The target is the SaV protein.

Target sequence: MNYGTNKHYANEYGMELNEYFKHHFSYEELAGWYTMQVLKYLVRAGKKEGESYDKDRNKALDYAGELANLSNENELTEYTTDDIMGFAQDIADDFKQWKGERNNFKSEFTKEEIKAIDERYLEFIEEV

Starting binder: SLREDFRELQSFFEYALQRILGLDEETARAAYLVFLRFFLRAMRKALEKGVSPEEAFDAALDLWLDDDPDDPDDFEALAEEAEEEEEEEEEE

Predicted starting complex, target first:
Amino acid sequence: MNYGTNKHYANEYGMELNEYFKHHFSYEELAGWYTMQVLKYLVRAGKKEGESYDKDRNKALDYAGELANLSNENELTEYTTDDIMGFAQDIADDFKQWKGERNNFKSEFTKEEIKAIDERYLEFIEEV
Amino acid sequence: SLREDFRELQSFFEYALQRILGLDEETARAAYLVFLRFFLRAMRKALEKGVSPEEAFDAALDLWLDDDPDDPDDFEALAEEAEEEEEEEEEE
Repeated sequence: MNYGTNKHYANEYGMELNEYFKHHFSYEELAGWYTMQVLKYLVRAGKKEGESYDKDRNKALDYAGELANLSNENELTEYTTDDIMGFAQDIADDFKQWKGERNNFKSEFTKEEIKAIDERYLEFIEEV
Repeated sequence: SLREDFRELQSFFEYALQRILGLDEETARAAYLVFLRFFLRAMRKALEKGVSPEEAFDAALDLWLDDDPDDPDDFEALAEEAEEEEEEEEEE
């Protein structure tokens, strides 16, 4: 086994992951990948240490641009990058609320209350 | 339940794919399965640390949100996972 060759090969794939997907995914799969990246960065913007809000929003914008180009090239939609960002932001806001409610539900109970509903956790959720 | 958690996650991504791209259900599922492979790898890492499956789901959500695809460390982990899957699927 060639150690130097393996490291170079891994760096190529690490540096070119999005390029690898462009060559191995169908256009539908690639579009889905870009959509998930747009949503990820819109959900995350301002929440990752070391990454500014604007930096993550620009990453989302870059992927939305790729999605708009891909969609247009394959005659899917005529949505602009800005249209996609608007749609994705609405979905990302719903996702953030859902994720926040998961955490807030757990934090609304003291340790004593959690012990009291241990075996009834599903019953509590199902009542709503 | 973990089943309901996965159903909700799938619903978000399938809705996004259909809303933004107009993909039919089968095509949206193919795209979701790509995401799911990465998500399950993140869950496996969390489970190896001894957390419950429900805790691993939330940890995997955080790992997915923290992931940057052009990070060399993340790519090396993904390449390592792909090699493991090939060996396991073909030998048994």

All structures and changes in binding described here are computed predictions, not measurements.

The first mutant is L21M, in the binder's first helix, where Leu21 rests against the target's Ala31 and Leu67. Carrying L21M, the binder forms a predicted interaction that roughly matches that of the starting design, which remains the parent. The binder shifts and methionine also reaches the target's Leu70 and Ser71, apparently to no net benefit.

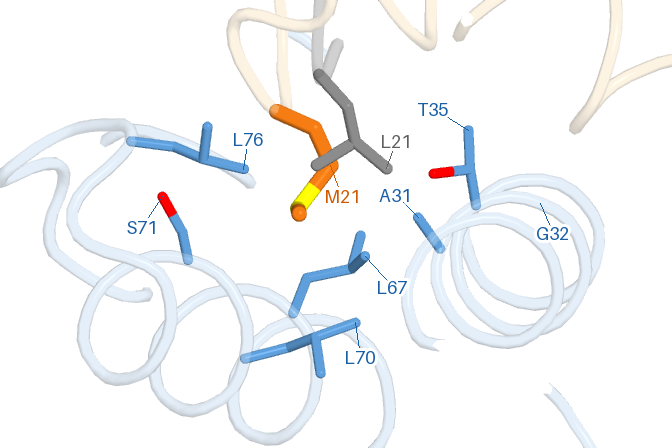
L21M near the target's Ala31, Leu67, Leu70 and Ser71, with the old side chain gray, the new one orange and target residues blue. In every panel, a dashed line is a polar contact in that particular model; the text goes by what most predictions agree on, which may be fewer bonds.

Next come L65Y and D70N. In the third helix, Leu65 lies against the target's Lys40, Val43 and Lys99, while the loop residue Asp70 grazes its Gly14. Judged against the parent, this mutant's predicted hold is far looser. No reliable binding arrangement emerges. Tyrosine may crowd the leucine's site, but the two effects cannot be separated.

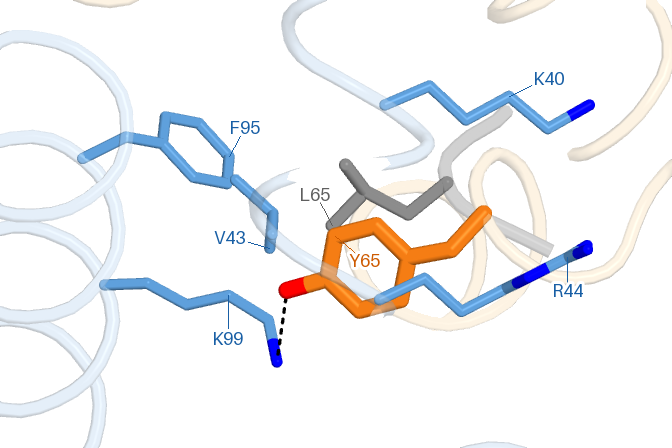
L65Y among the target's Lys40, Val43 and Lys99.

L9W, A31F, V34Y and D58Y all introduce aromatic rings. The binder's Leu9 brushes the target's Phe95, Ala31 brushes Glu28 and Gly32, Val34 meets Phe25, and Asp58 forms a salt bridge with Arg102. With these substitutions, predicted affinity falls sharply. The complex cannot be modelled with confidence; added bulk and removal of the paired charge are both plausible causes.

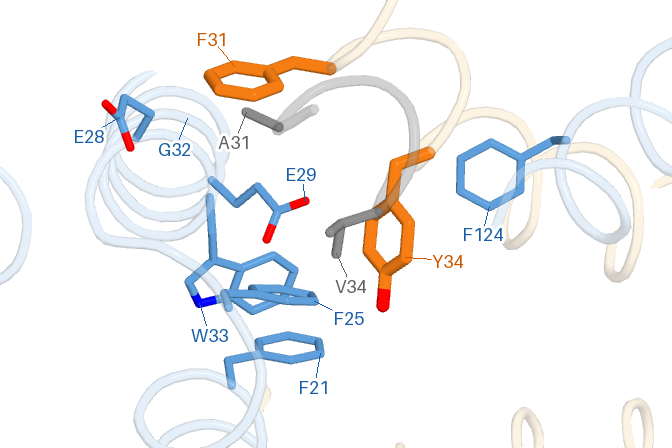
A31F and V34Y near the target's Phe25, Glu28 and Gly32.

S1D alters a terminal residue with no lasting target contact, and L61A shortens a leucine that lies on the target's Trp98 and Lys99. Carrying both, the binder is predicted to interact far more weakly than the parent. Its placement is uncertain. Lost nonpolar packing at position 61 is the likelier explanation, though it is not tested alone.

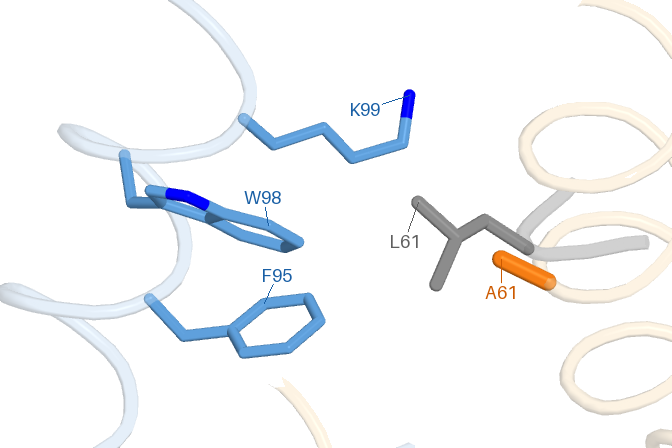
L61A, overlaid on the parent complex, by the target's Phe95, Trp98 and Lys99.

F57V replaces a third-helix ring that sits against the target's Trp98 and Arg102. Relative to the parent, the modelled hold is looser. Valine only skims Arg102, and the binder settles differently, trading contacts elsewhere. A short, branched side chain probably cannot cover the surface the ring did.

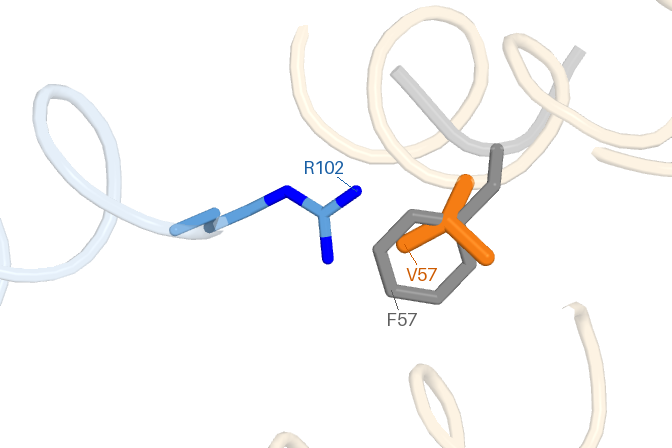
F57V by the target's Arg102, with the parent overlaid on the mutant complex.

L17R puts a charge in the first helix, where leucine meets the target's Gly32 and Thr35. Through this substitution, predicted affinity falls. Arginine finds no stable partner, and the binder's Phe13 and Leu21 lose contact with the target's Leu39 and Ala31, respectively. This close-fitting patch seems to suit a nonpolar side chain better.

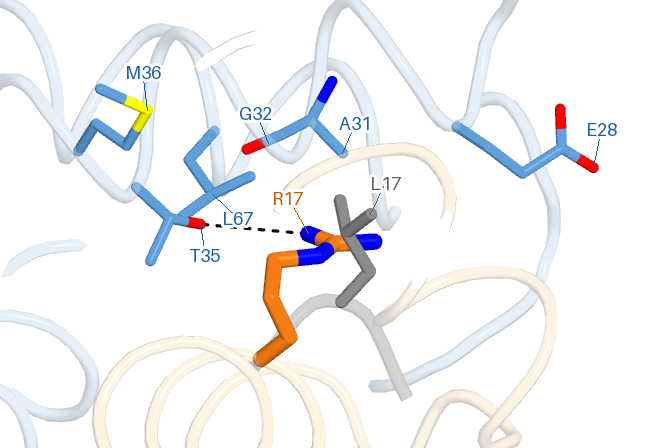
L17R near the target's Ala31, Gly32 and Thr35.

Another mutant combines L9V, R19N, Y32A and L65Q. The binder's Leu9 and Leu65 sit as before, Arg19 lies along the target's Phe87 and Ile91, and Tyr32 has no regular partner. Carrying this set, the binder forms a far weaker predicted interaction than the parent. No dependable complex results, perhaps because several packing side chains become smaller or more polar at once.

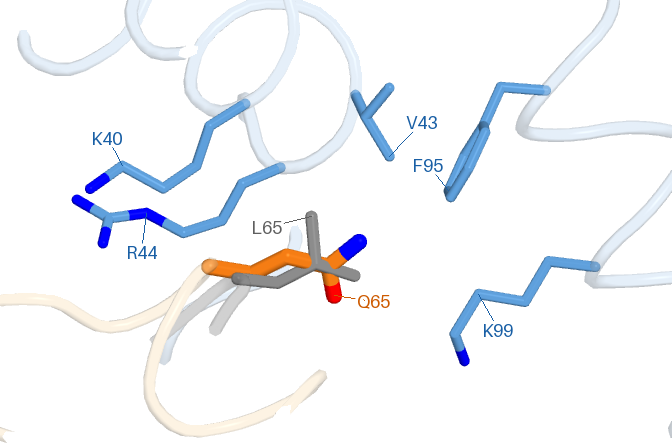
L65Q, overlaid on the parent complex, by the target's Lys40, Val43 and Lys99.

D5E lengthens an aspartate that forms a salt bridge with the target's Arg102, and L9Y enlarges the leucine beside its Phe95. Compared with the parent, the computed hold is much looser. The binder has no well-defined position. Glutamate keeps the charge, making tyrosine the stronger suspect, although this pair cannot settle the matter.

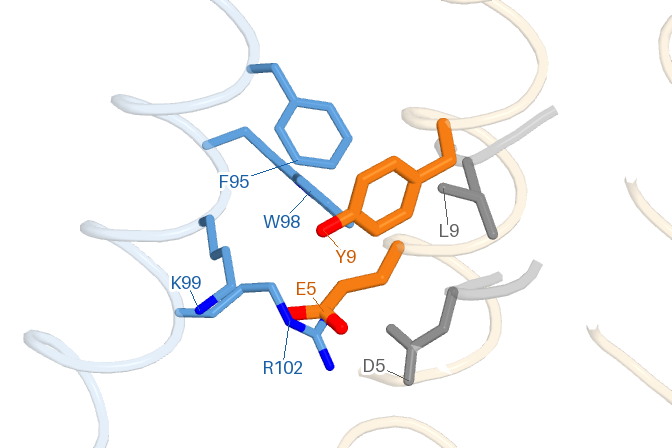
D5E and L9Y, overlaid on the parent complex, near the target's Phe95, Trp98 and Arg102.

I20M changes a first-helix residue nestled against the target's Ile84, Ala88 and Ile91, while A79E lies off the interface in the fourth helix. With these substitutions, predicted affinity rises, and the mutant becomes the parent. Methionine exchanges the target's Ile91 for Val38, and the repositioned binder gains a hydrogen bond from its Leu21 backbone to the target's Ser71. A flexible, unbranched side chain may fit this pocket better, though Glu79, still without a partner, could contribute.

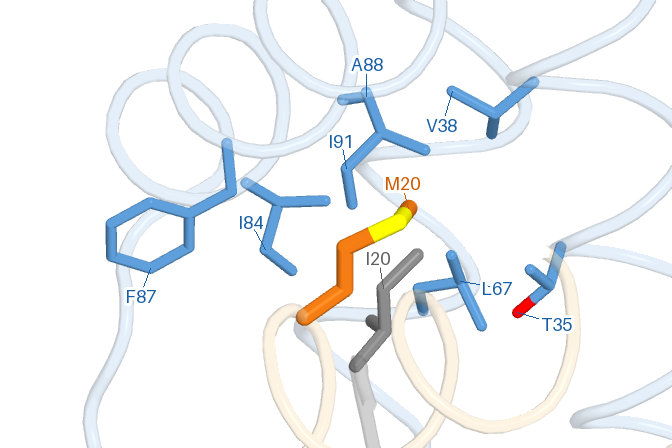
I20M among the target's Val38, Ile84, Ala88 and Ile91.

L40R changes a second-helix leucine that makes no sustained contact with the target. Carrying L40R, the binder forms a stronger predicted interaction, so this mutant is the new parent. Arginine does not engage the target either, and the binder's Asp67 loses a backbone hydrogen bond to the target's Arg44. The contacts do not explain the gain.

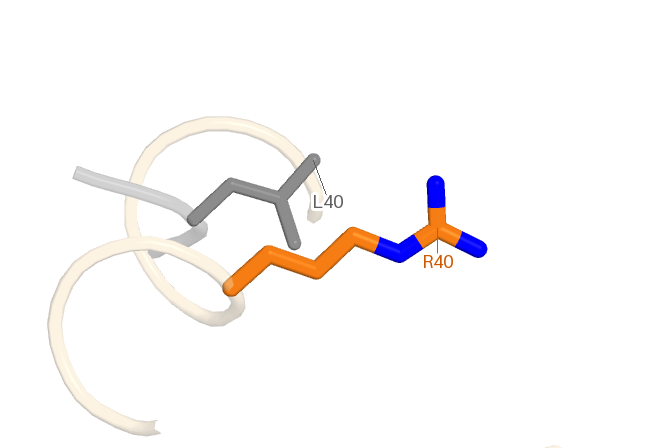
L40R, with no target residue close enough to draw.

F13L, L23F, A82E and E85V arrive together. The binder's Phe13 presses on the target's Met36 and Leu39, Leu23 touches Tyr27 from a loop, and the other two are off the interface. Judged against the parent, the predicted hold is looser. Phe23 adds contacts with the target's Ala31 and Leu76, but Leu13 only grazes Leu39. Losing the ring at 13 may outweigh adding one at 23.

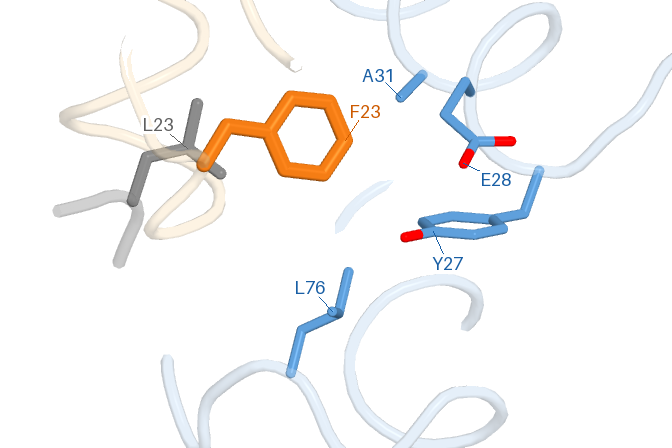
L23F near the target's Tyr27, Ala31 and Leu76.

The next mutant carries L61F, L65V, E85S and E90S. The binder's Leu61 contacts the target's Trp98 and Lys99, Leu65 contacts Lys40 and Val43, and neither glutamate has a steady partner. So modified, the binder drops steeply in predicted affinity. Phe61 keeps the leucine's partners, but Val65 leaves the target's Lys40 and Val43 for Arg44. Valine's shorter reach and poorer helix-forming tendency may be responsible, although no substitution is isolated.

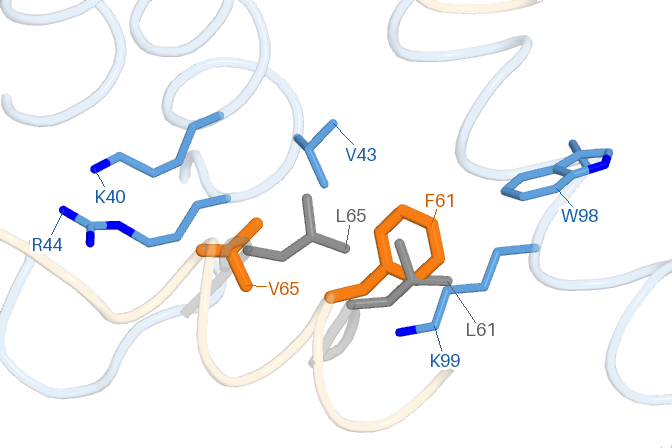
L61F and L65V by the target's Lys40, Val43, Arg44 and Trp98, with the parent overlaid on the mutant complex.

F12M and L17V are accompanied by L36R and S52T, both off the interface. The binder's Phe12 lies on the target's Asp94, Phe95 and Trp98, and Leu17 now meets Ala31 and Thr35. Carrying all four, the binder is predicted to interact more strongly and becomes the parent. Met12 keeps the target's Phe95 and Trp98, Val17 keeps Thr35, and the binder's Phe13 moves onto the target's Gly32 and Thr35. Slimmer nonpolar side chains may let the first helix seat better, but the credit belongs to the group.

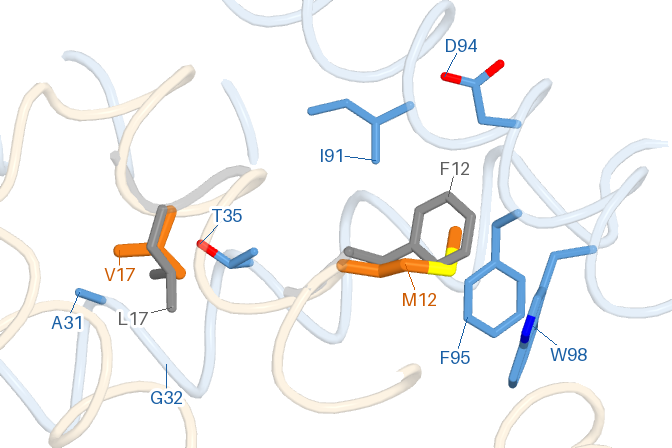
F12M and L17V near the target's Thr35, Phe95 and Trp98.

E8R reverses the charge of a glutamate hydrogen-bonded to the target's Trp98, and L21H replaces the leucine against its Ala31, Leu67 and Ser71. Against the parent, this mutant's modelled hold is looser. Arg8 still touches the target's Trp98 but loses the hydrogen bond, while His21 spreads to Tyr27, Leu70 and Leu76. Either the missing bond or a polar ring among leucines could account for the decline.

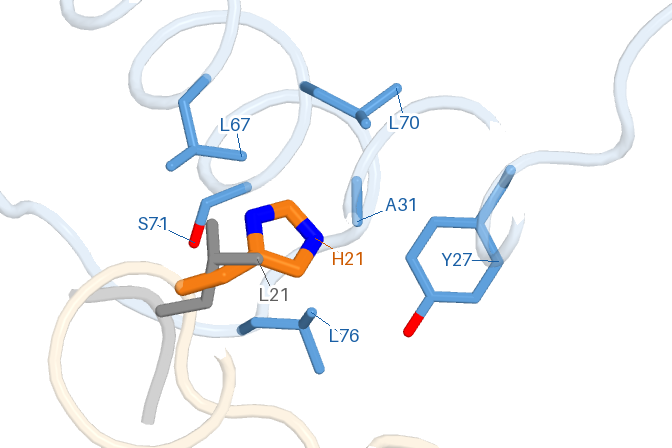
L21H among the target's Tyr27, Leu67, Leu70 and Leu76.

L9Y now appears alone, in a parent whose Leu9 sits firmly against the target's Phe95. Through this one substitution, predicted affinity falls greatly. Tyrosine touches the target's Trp98 as well as Phe95, but the binder's Trp64 loses its hydrogen bond to the backbone of the target's Met36, and Met20 leaves the target's Leu67. Every mutant that replaces Leu9, including the one with the smaller valine, fares much worse, suggesting that the site needs leucine's particular shape.

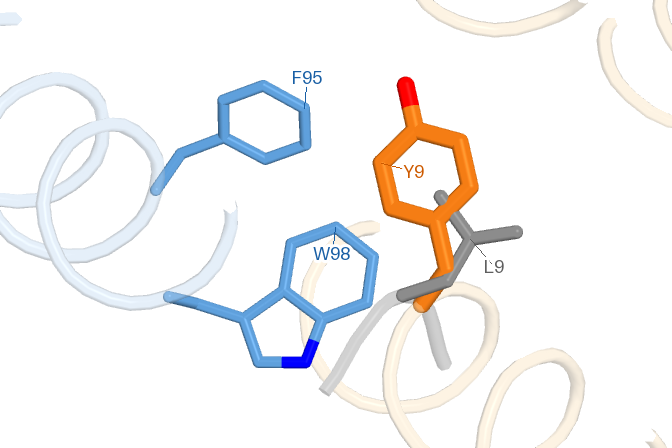
L9Y by the target's Phe95 and Trp98, with the parent overlaid on the mutant complex.

L21H returns, at the same site by the target's Ala31, Leu67 and Ser71, paired with V51L in a loop free of steady target contact. Carrying these, the binder forms a weaker predicted interaction than the parent. His21 hydrogen-bonds to the target's Tyr27 and Leu67 backbone, and Leu51 reaches its Phe105, but the binder's Leu9 and Leu61 both slip off the target's Phe95. Both histidine mutants decline whereas methionine is tolerated, hinting that position 21 prefers a nonpolar side chain.

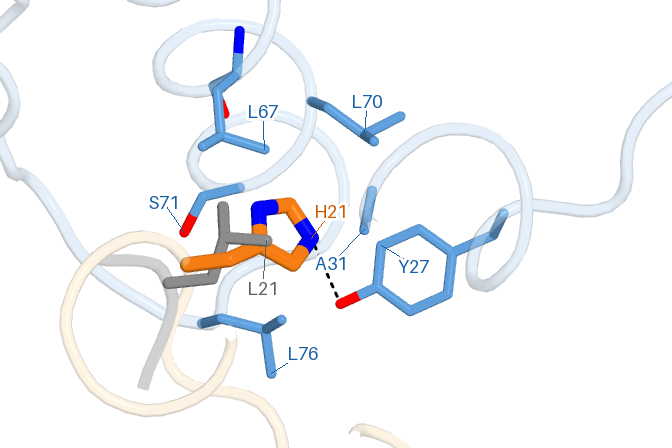
L21H near the target's Tyr27, Leu67 and Ser71.

D70E lengthens a loop aspartate that now hydrogen-bonds to the target's Tyr41 and Tyr63. Judged against the parent, the predicted hold is neither firmer nor looser, and the parent is retained. Glutamate gives up those bonds and rests on the target's Tyr13, possibly an even exchange.

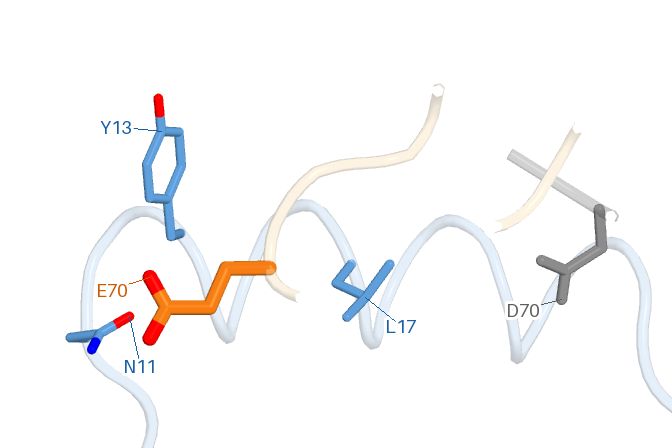
D70E near the target's Asn11, Tyr13 and Leu17, with the parent overlaid on the mutant complex.

The best design carries F12M, L17V, I20M, L36R, L40R, S52T and A79E. Its interface is modelled with confidence, and it is predicted to bind far better than the starting design.

Final binder: SLREDFRELQSMFEYAVQRMLGLDEETARAAYLVFRRFFRRAMRKALEKGVTPEEAFDAALDLWLDDDPDDPDDFEALEEEAEEEEEEEEEE

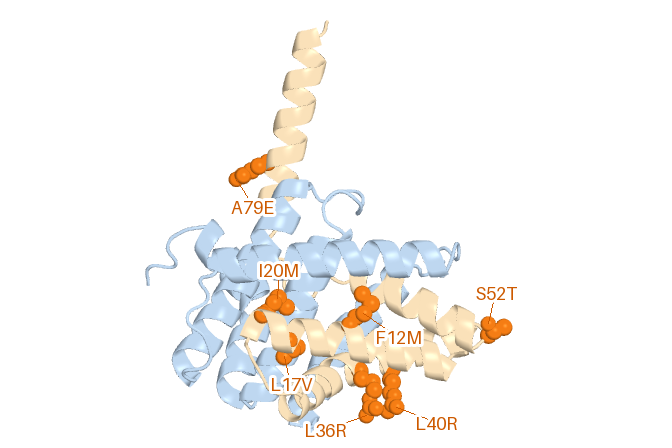
The final complex, with the target pale blue, the binder pale orange and the substituted side chains as orange spheres.

For this target, the predictions favor well-fitted nonpolar packing by the binder's first and third helices. Around the target's Phe95 and Trp98, that means the binder's Leu9, Met12, Phe57, Leu61 and Trp64, with Leu65 against the target's Lys40 and Val43. Along the target's Ala31 to Met36 and the nearby Leu67, Ile84 and Ala88, it means a ring at binder position 13, a compact nonpolar residue at 17, methionine at 20, and leucine or methionine at 21. The favored design also keeps Glu8 bonded to the target's Trp98, and aspartates at 5, 58, 62 and 68 paired with target lysines and arginines, though none is tested alone.

The predictions most clearly disfavor tyrosine at 9, arginine at 17 and valine at 57. Less certainly, they argue against histidine at 21, shrinking Phe13, and replacing Leu61 or Leu65. Extra contacts at one position are a poor guide to predicted affinity when packing elsewhere is lost.